# Designing a minibinder for a Streptomyces VOC family protein

Our target is a VOC family protein from Streptomyces.

Target sequence: MTPVPGPAPTGTARPALAPGDRIDHVAYAVRDIDAALPWWTDVIGLPLVHDEIAHEPGSRLAYLEAGAGVFVQLVQPVLPNAVQDFLDTHGEGLHHVAFTVSSLTDVTARLGDTAPVFAGGRGCDACFLSTAPSGLRIELVPPRTH

Starting binder: PTEEDLNIMLEALRAGNPTKVDARLLKVAYRGDDLEDIYESGKAKLRESGAEEHIETFERIFAEFAAEYRRVQAR

Predicted complex (target, then binder):
Amino acid sequence: MTPVPGPAPTGTARPALAPGDRIDHVAYAVRDIDAALPWWTDVIGLPLVHDEIAHEPGSRLAYLEAGAGVFVQLVQPVLPNAVQDFLDTHGEGLHHVAFTVSSLTDVTARLGDTAPVFAGGRGCDACFLSTAPSGLRIELVPPRTH
Amino acid sequence: PTEEDLNIMLEALRAGNPTKVDARLLKVAYRGDDLEDIYESGKAKLRESGAEEHIETFERIFAEFAAEYRRVQAR
Repeated sequence: MTPVPGPAPTGTARPALAPGDRIDHVAYAVRDIDAALPWWTDVIGLPLVHDEIAHEPGSRLAYLEAGAGVFVQLVQPVLPNAVQDFLDTHGEGLHHVAFTVSSLTDVTARLGDTAPVFAGGRGCDACFLSTAPSGLRIELVPPRTH
Repeated sequence: PTEEDLNIMLEALRAGNPTKVDARLLKVAYRGDDLEDIYESGKAKLRESGAEEHIETFERIFAEFAAEYRRVQAR
């Protein structure tokens, strides 16, 4: 195969997402979820539907229903973890985008990614891709069952 | 746990905010405090503060916290 400008992908070349996979949530790193929530619930009007502590990596996760199975997630570090490092470096702001995939390990293996799987929010496994362009943090989660 | 930790959990219980109790339990346990000491100190704080109506709620939150904490530590 000769290198030419932008070789086209094959029709079955291995994209991470399958038909039906979608954005699960957009996550915003905040210093204090209780301080942030009223703007989301009262000004924007998104209801809080889940609020929990993920012991690993030690963060509070609040989920606001944004329609069509998509959430806004507020993430606040509880332990000195990577989210705290983000806040220290960048301040509050957009932290990551998460996509549903049917199998985290199948997708990461297909991408050649060594991302560790961890216990994410809402009782689901999750992983962050080891590499992404443009400073992106991309999370993969299984499809929501509820 | 420090007196500040105990006050934070008391106020969270009074405000009906179980997630904030869980967050503080996590901070205190990862700082190295013994789980049994945290549990007994939390209940003692509620009794001395006249907040006995929150003891059953604290016990439920602590039980869930401790189960998850032990599960994560076992990995």

Every structure and binding change here is computed rather than measured, reflecting how a model judges each variant's interface.

## Helix 2 and its neighbors

We begin with N17R/L26F/Y30I, which probably lowers affinity sharply, per the model. In the starting binder, loop residue N17 hydrogen-bonds to the target's D34. On helix 2, L26 lies against target H55, V78 and L79, and Y30 against L79. The candidate cannot be placed reliably, so we keep the start as our working design.

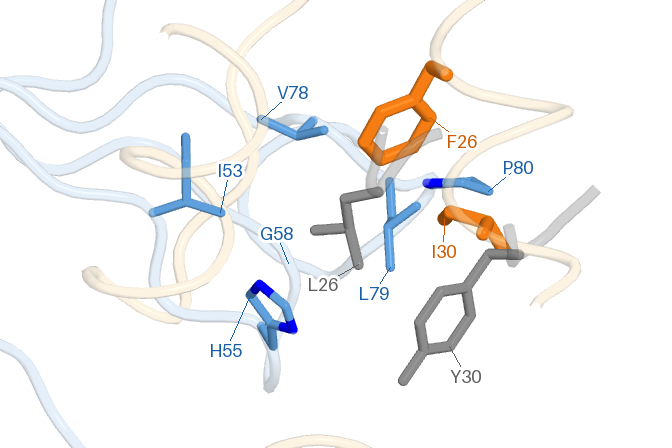
L26F and Y30I overlaid on the earlier pose near target H55, V78 and L79, with old side chains gray, new ones orange and target residues blue. Only one of the repeated predictions is pictured each time, with dashes for its possible hydrogen bonds; the text follows the consensus of the predictions, so the two can differ.

T19I/D22S/L26Q likely makes a far looser binder. Isoleucine cannot supply T19's side-chain hydrogen bond to the target's D51 backbone, serine may fall short of D22's partner, target H55, and glutamine brings polarity to a greasy contact. These are inferences, since no dependable pose emerges.

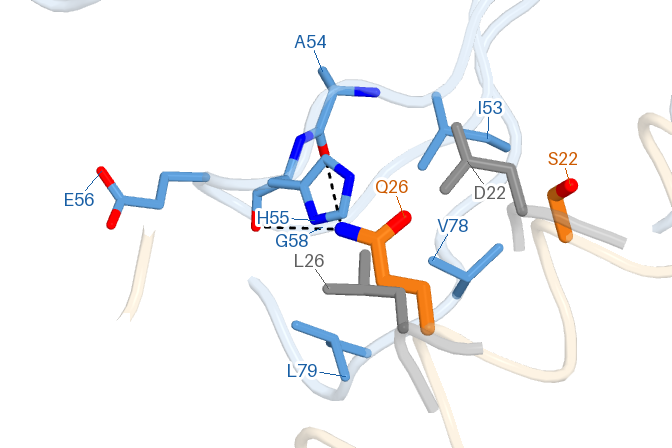
L26Q and D22S near target I53, H55, V78 and L79.

After A23V/L26F/E68L, the interface is plausibly much less stable. The binder's A23 sits against target I53 and V78, and E68, on helix 4, against H55. Enlarging both 23 and 26 may crowd the helix, but the model leaves this candidate's position uncertain.

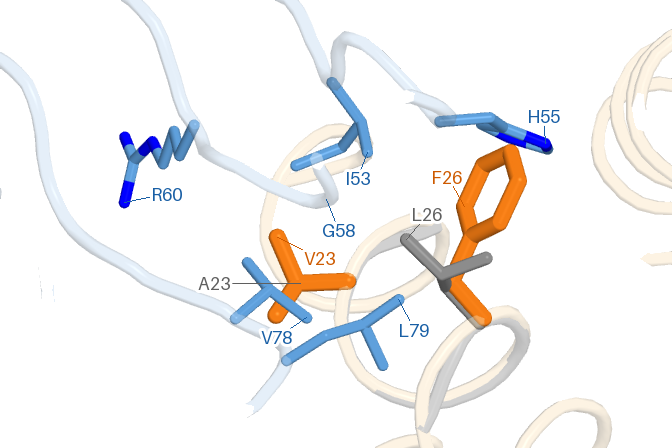
L26F and A23V overlaid on the earlier pose near target I53, H55 and V78.

For D22E/V28I, we'd expect much stronger binding. Like the aspartate, E22 touches target I53 and hydrogen-bonds to H55, while position 28 makes no lasting target contact either way. The longer glutamate may reach more comfortably, or isoleucine may steady the helix; the contacts don't tell us. This becomes the working design.

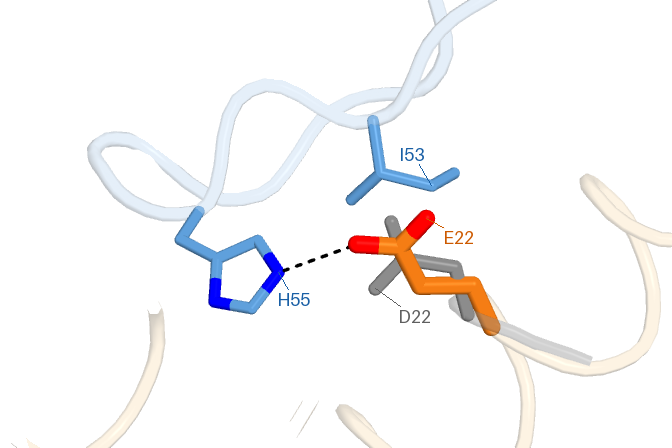
D22E beside target I53 and H55.

If we introduce E22Q/A23E/F65L, the prediction is looser binding. Q22 loses the hydrogen bond to target H55, though L65, on helix 4, still touches that ring. E23 gains a salt bridge to target R60 and a hydrogen bond to Q76, but approaches the like-charged D34, while the binder's K20 nears R60. Repulsion may offset the new bonds.

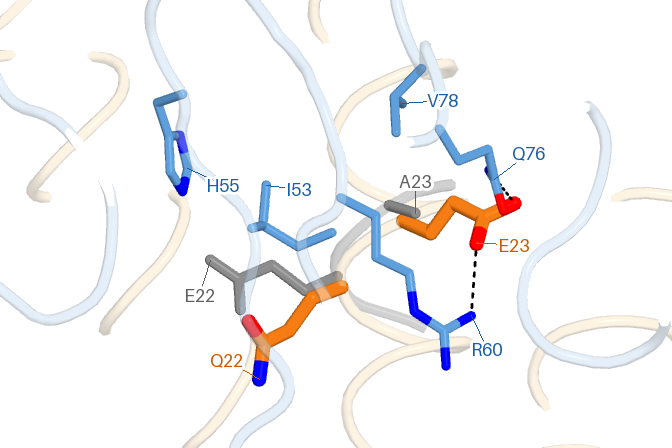
A23E and E22Q among target I53, H55, R60, Q76 and V78.

## Helix 4 and the target's H55

With F65Y/E68G, the binder is predicted to engage the target far less readily. Both original residues rest on target H55. Tyrosine keeps that contact, but glycine only grazes the ring. Glycine also tends to weaken helices, although the added hydroxyl at 65 could share the blame.

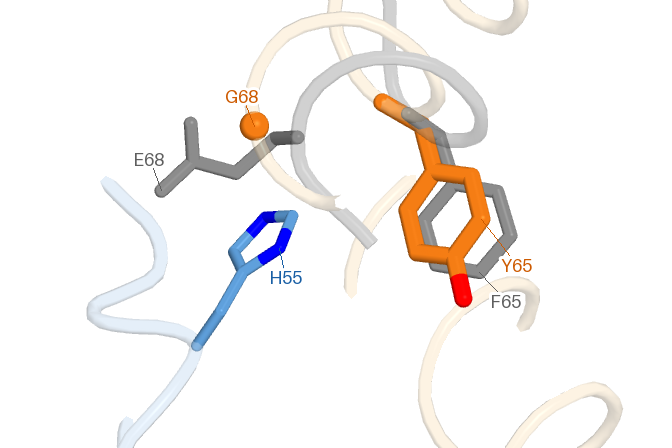
F65Y and E68G beside target H55.

## The target's D51 strand and the binder's scaffold

Per the model, T19R/G42M probably leaves affinity about the same. T19 touches target D51, E52, I53 and R60. Arginine keeps all but I53, and the binder's K20 loses its salt bridge to D34. Position 42, on helix 3, stays off the interface. Perhaps a positive charge near the acidic strand compensates. We don't adopt it.

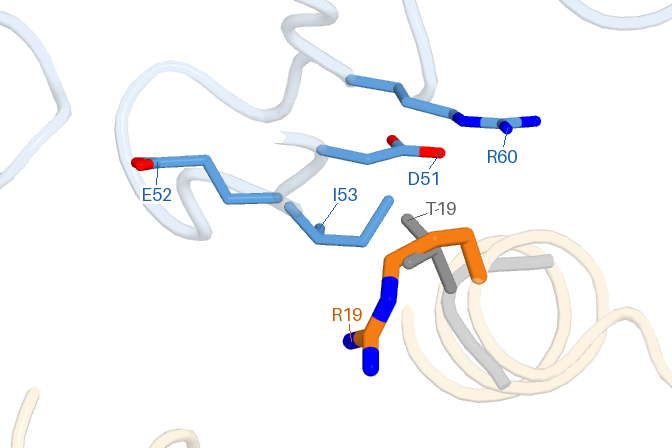
T19R beside target D51, E52, I53 and R60.

M9I/G42A/A67V likely makes the binder neither tighter nor looser. These positions, on helices 1, 3 and 4, have no persistent target contact before or after, which fits the result. The working design stays.

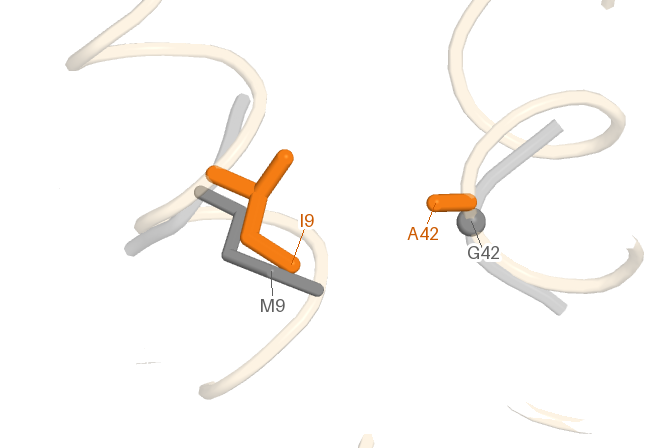
M9I and G42A, with no target residue close enough to draw.

## Around the target's H55, V78 and L79

The interface after Y30R/F65I is plausibly far less stable. In the working design, Y30 covers target L79 and P80, and F65 meets H55. Both flat rings give way, to a charged chain and a branched one that may fit these surfaces poorly. We get no trustworthy pose to check.

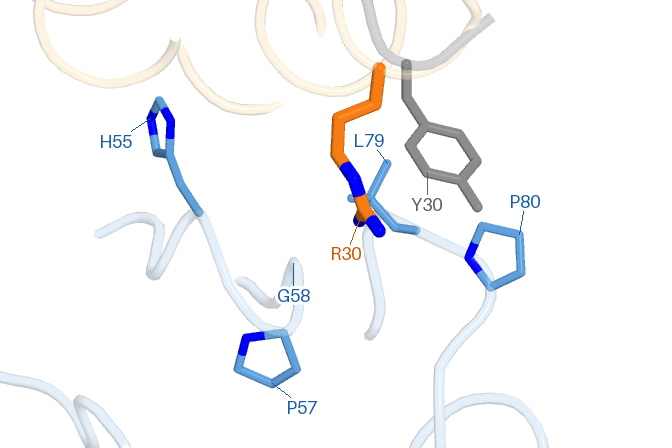
Y30R overlaid on the earlier pose near target L79 and P80.

For T19I/E22A/L26R, we'd expect much weaker binding. Alanine cannot make E22's hydrogen bond to target H55, arginine puts a charge by V78 and L79, and position 19 loses its hydroxyl. The model cannot settle the complex, so we can't separate these effects.

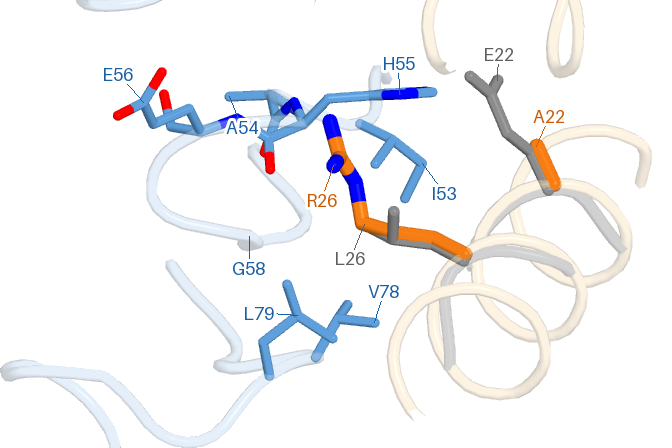
L26R and E22A overlaid on the earlier pose near target I53, H55, V78 and L79.

Introduce L26F/K27R/Y69F, and we see far looser predicted binding. F26 keeps leucine's partners and adds target I53. R27 leaves V78 for a salt bridge with D32, and position 69 loses its faint touch on H55. Despite new contacts from the binder's K20 and V72, its N17 loses D34, T19 loses I53 and A23 loses V78. The larger ring may be displacing the helix.

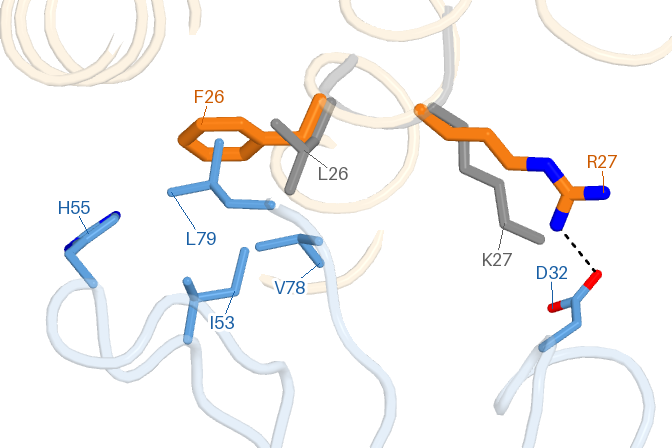
L26F and K27R near target D32, I53, H55, V78 and L79, with the old binder overlaid on the new pose.

Carrying F65Y/R75N, the binder is expected to bind much less readily. Position 65 gains a hydroxyl beside target H55, and asparagine removes the charge behind terminal R75's salt bridge to target E56. No reliable placement results. Tyrosine at 65 has now accompanied a large drop twice, though never alone.

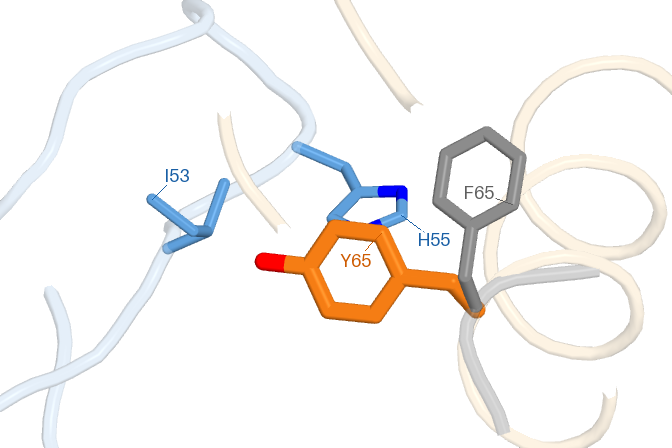
F65Y overlaid on the earlier pose near target I53 and H55.

E36K/E68K probably does not alter affinity, according to the model. Position 36, on helix 3, stays clear of the target. K68 still lies along target H55 and adds a hydrogen bond to the I53 backbone, while the binder's V72 also reaches H55. Side-chain length may matter more than charge at 68. We keep the working design.

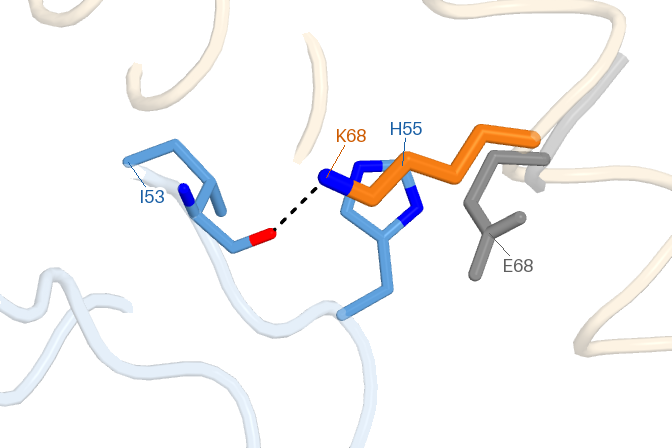
E68K beside target I53 and H55.

L26F/E68A likely gives a far looser binder. A68 still touches target H55, and F26 again adds I53. Once more, the binder's N17 loses D34 and A23 loses V78, while K27 pairs with target D32. K20 also loses its salt bridge. Seeing a similar rearrangement with different companion mutations suggests that phenylalanine drives it.

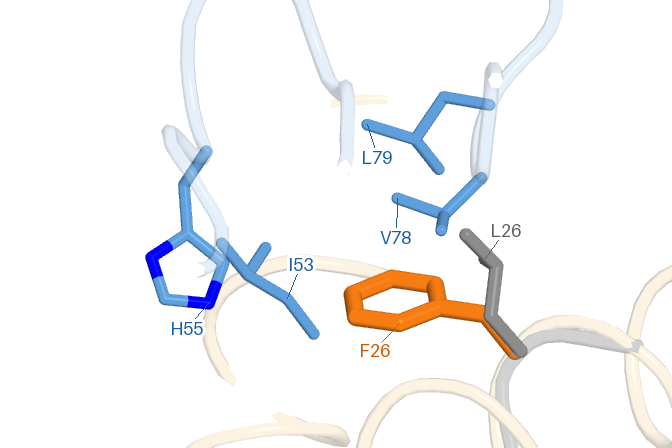
L26F near target I53, H55, V78 and L79, with the old binder overlaid on the new pose.

## The edges of the interface

After T19K/E36K/V72A, the interface is plausibly as stable as before. Like arginine, K19 keeps target D51, E52 and R60 but not I53. Position 36 remains remote, and shortening 72 trades contact with target E56 for a brush with H55. The binder's K20 salt bridge and E22 hydrogen bond both disappear, so neither seems indispensable here. We don't carry this forward.

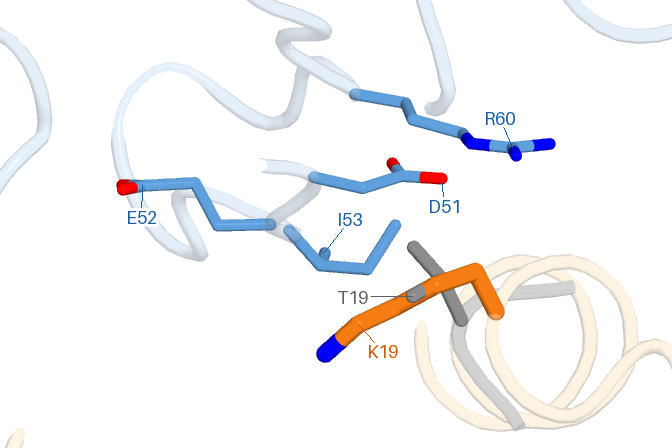
T19K beside target D51, E52, I53 and R60.

For M9I/R24E/Y30H, we'd expect stronger binding than the working design's. Positions 9 and 24 make no sustained target contact. The smaller H30 ring keeps target L79 and releases P80, and the binder's K20 loses its salt bridge to D34. These contacts don't explain the gain. M9I appeared earlier in a neutral candidate, which tentatively points to the other two mutations. This is our new working design.

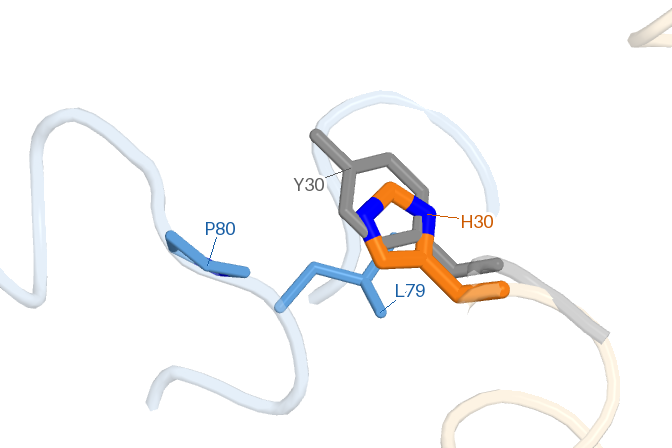
Y30H beside target L79 and P80.

If we introduce F65M/R75H, modelled binding loosens. Methionine still touches target H55 but lacks a flat ring to lay against it. R75 by now only skims target E56, and histidine loses even that, although the binder's V72 picks up E56. With so little lost at 75, the missing phenylalanine is the likelier cause.

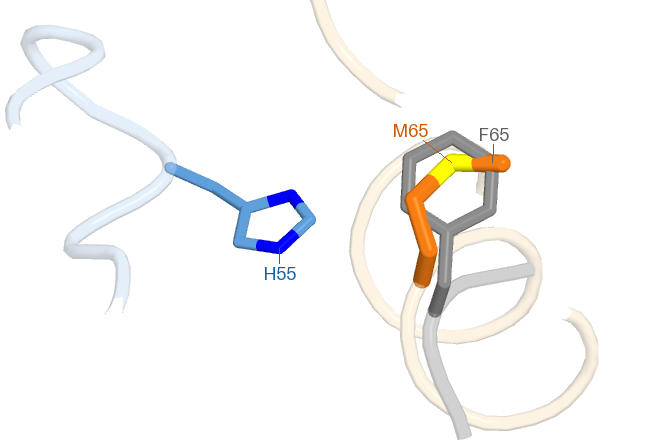
F65M beside target H55.

With K20V/K27E, the binder is predicted to bind far less readily, and its placement is uncertain. K20 has only glancing contact with target D34 and R60, while K27 lies on V78. Removing two positive charges and adding a negative one may be costly near the target's acidic D32 and D34.

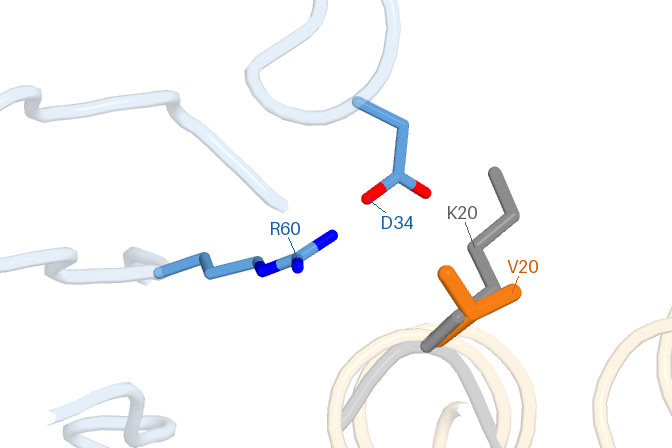
K20V overlaid on the earlier pose near target D34 and R60.

Per the model, T19Q/E22A/L26I probably lowers affinity greatly. It replaces T19, which hydrogen-bonds to the target's D51 backbone, removes the group bonding to H55, and reshapes the side chain against V78 and L79. Isoleucine is as greasy as leucine but branches closer to the backbone. Without a credible pose, we cannot single out a cause.

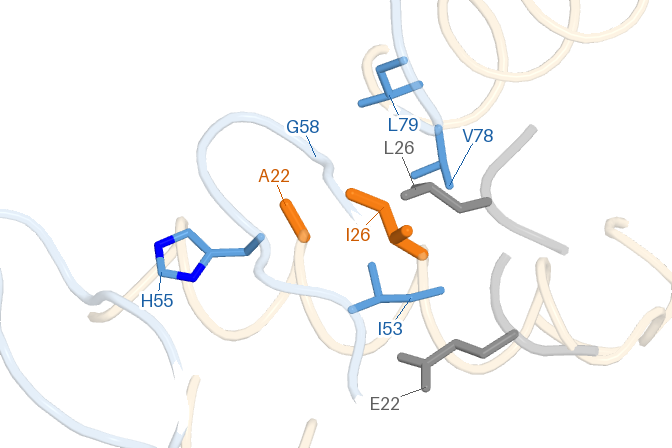
L26I and E22A near target I53, H55, V78 and L79.

## What the target wants

The best design overall combines D22E/V28I with M9I/R24E/Y30H. It is predicted to bind far better than the start, with a confidently modelled interface.

Final binder: PTEEDLNIILEALRAGNPTKVEAELLKIAHRGDDLEDIYESGKAKLRESGAEEHIETFERIFAEFAAEYRRVQAR

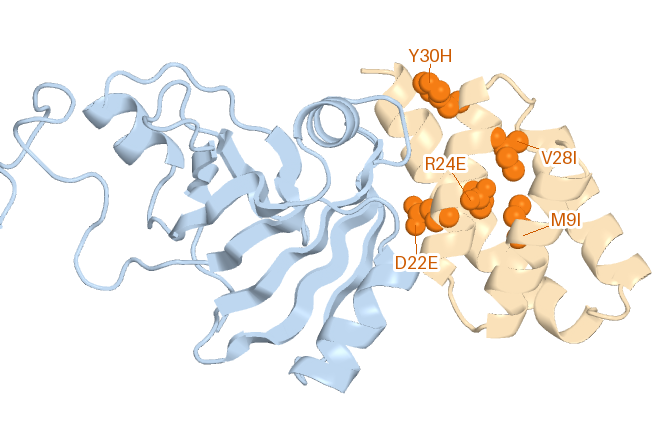
The final complex, with the target pale blue, the binder pale orange and side chains that differ from the start as orange spheres.

The predictions favor a binder that lays helix 2 across the target's I53, H55, V78 and L79, with helix 4 also meeting H55. They favor leucine at binder position 26 and phenylalanine at 65: every candidate replacing either fares worse, although other mutations always come along. Around that core, they favor glutamate at 22 reaching target H55, a small alanine at 23 and lysine at 27 against V78, and a ring such as histidine at 30 on L79.

Toward the edges, the favored design keeps N17 hydrogen-bonded to target D34 and T19 to the D51 backbone, though arginine or lysine is tolerated at 19. Position 68 appears to suit a long polar side chain of either charge.

The predictions argue against extra bulk or polarity at 26, a very short residue at 68, and stripping positive charge from 20 and 27 together. They also give little reason to chase new salt bridges at the expense of the existing fit around the target's H55, V78 and L79.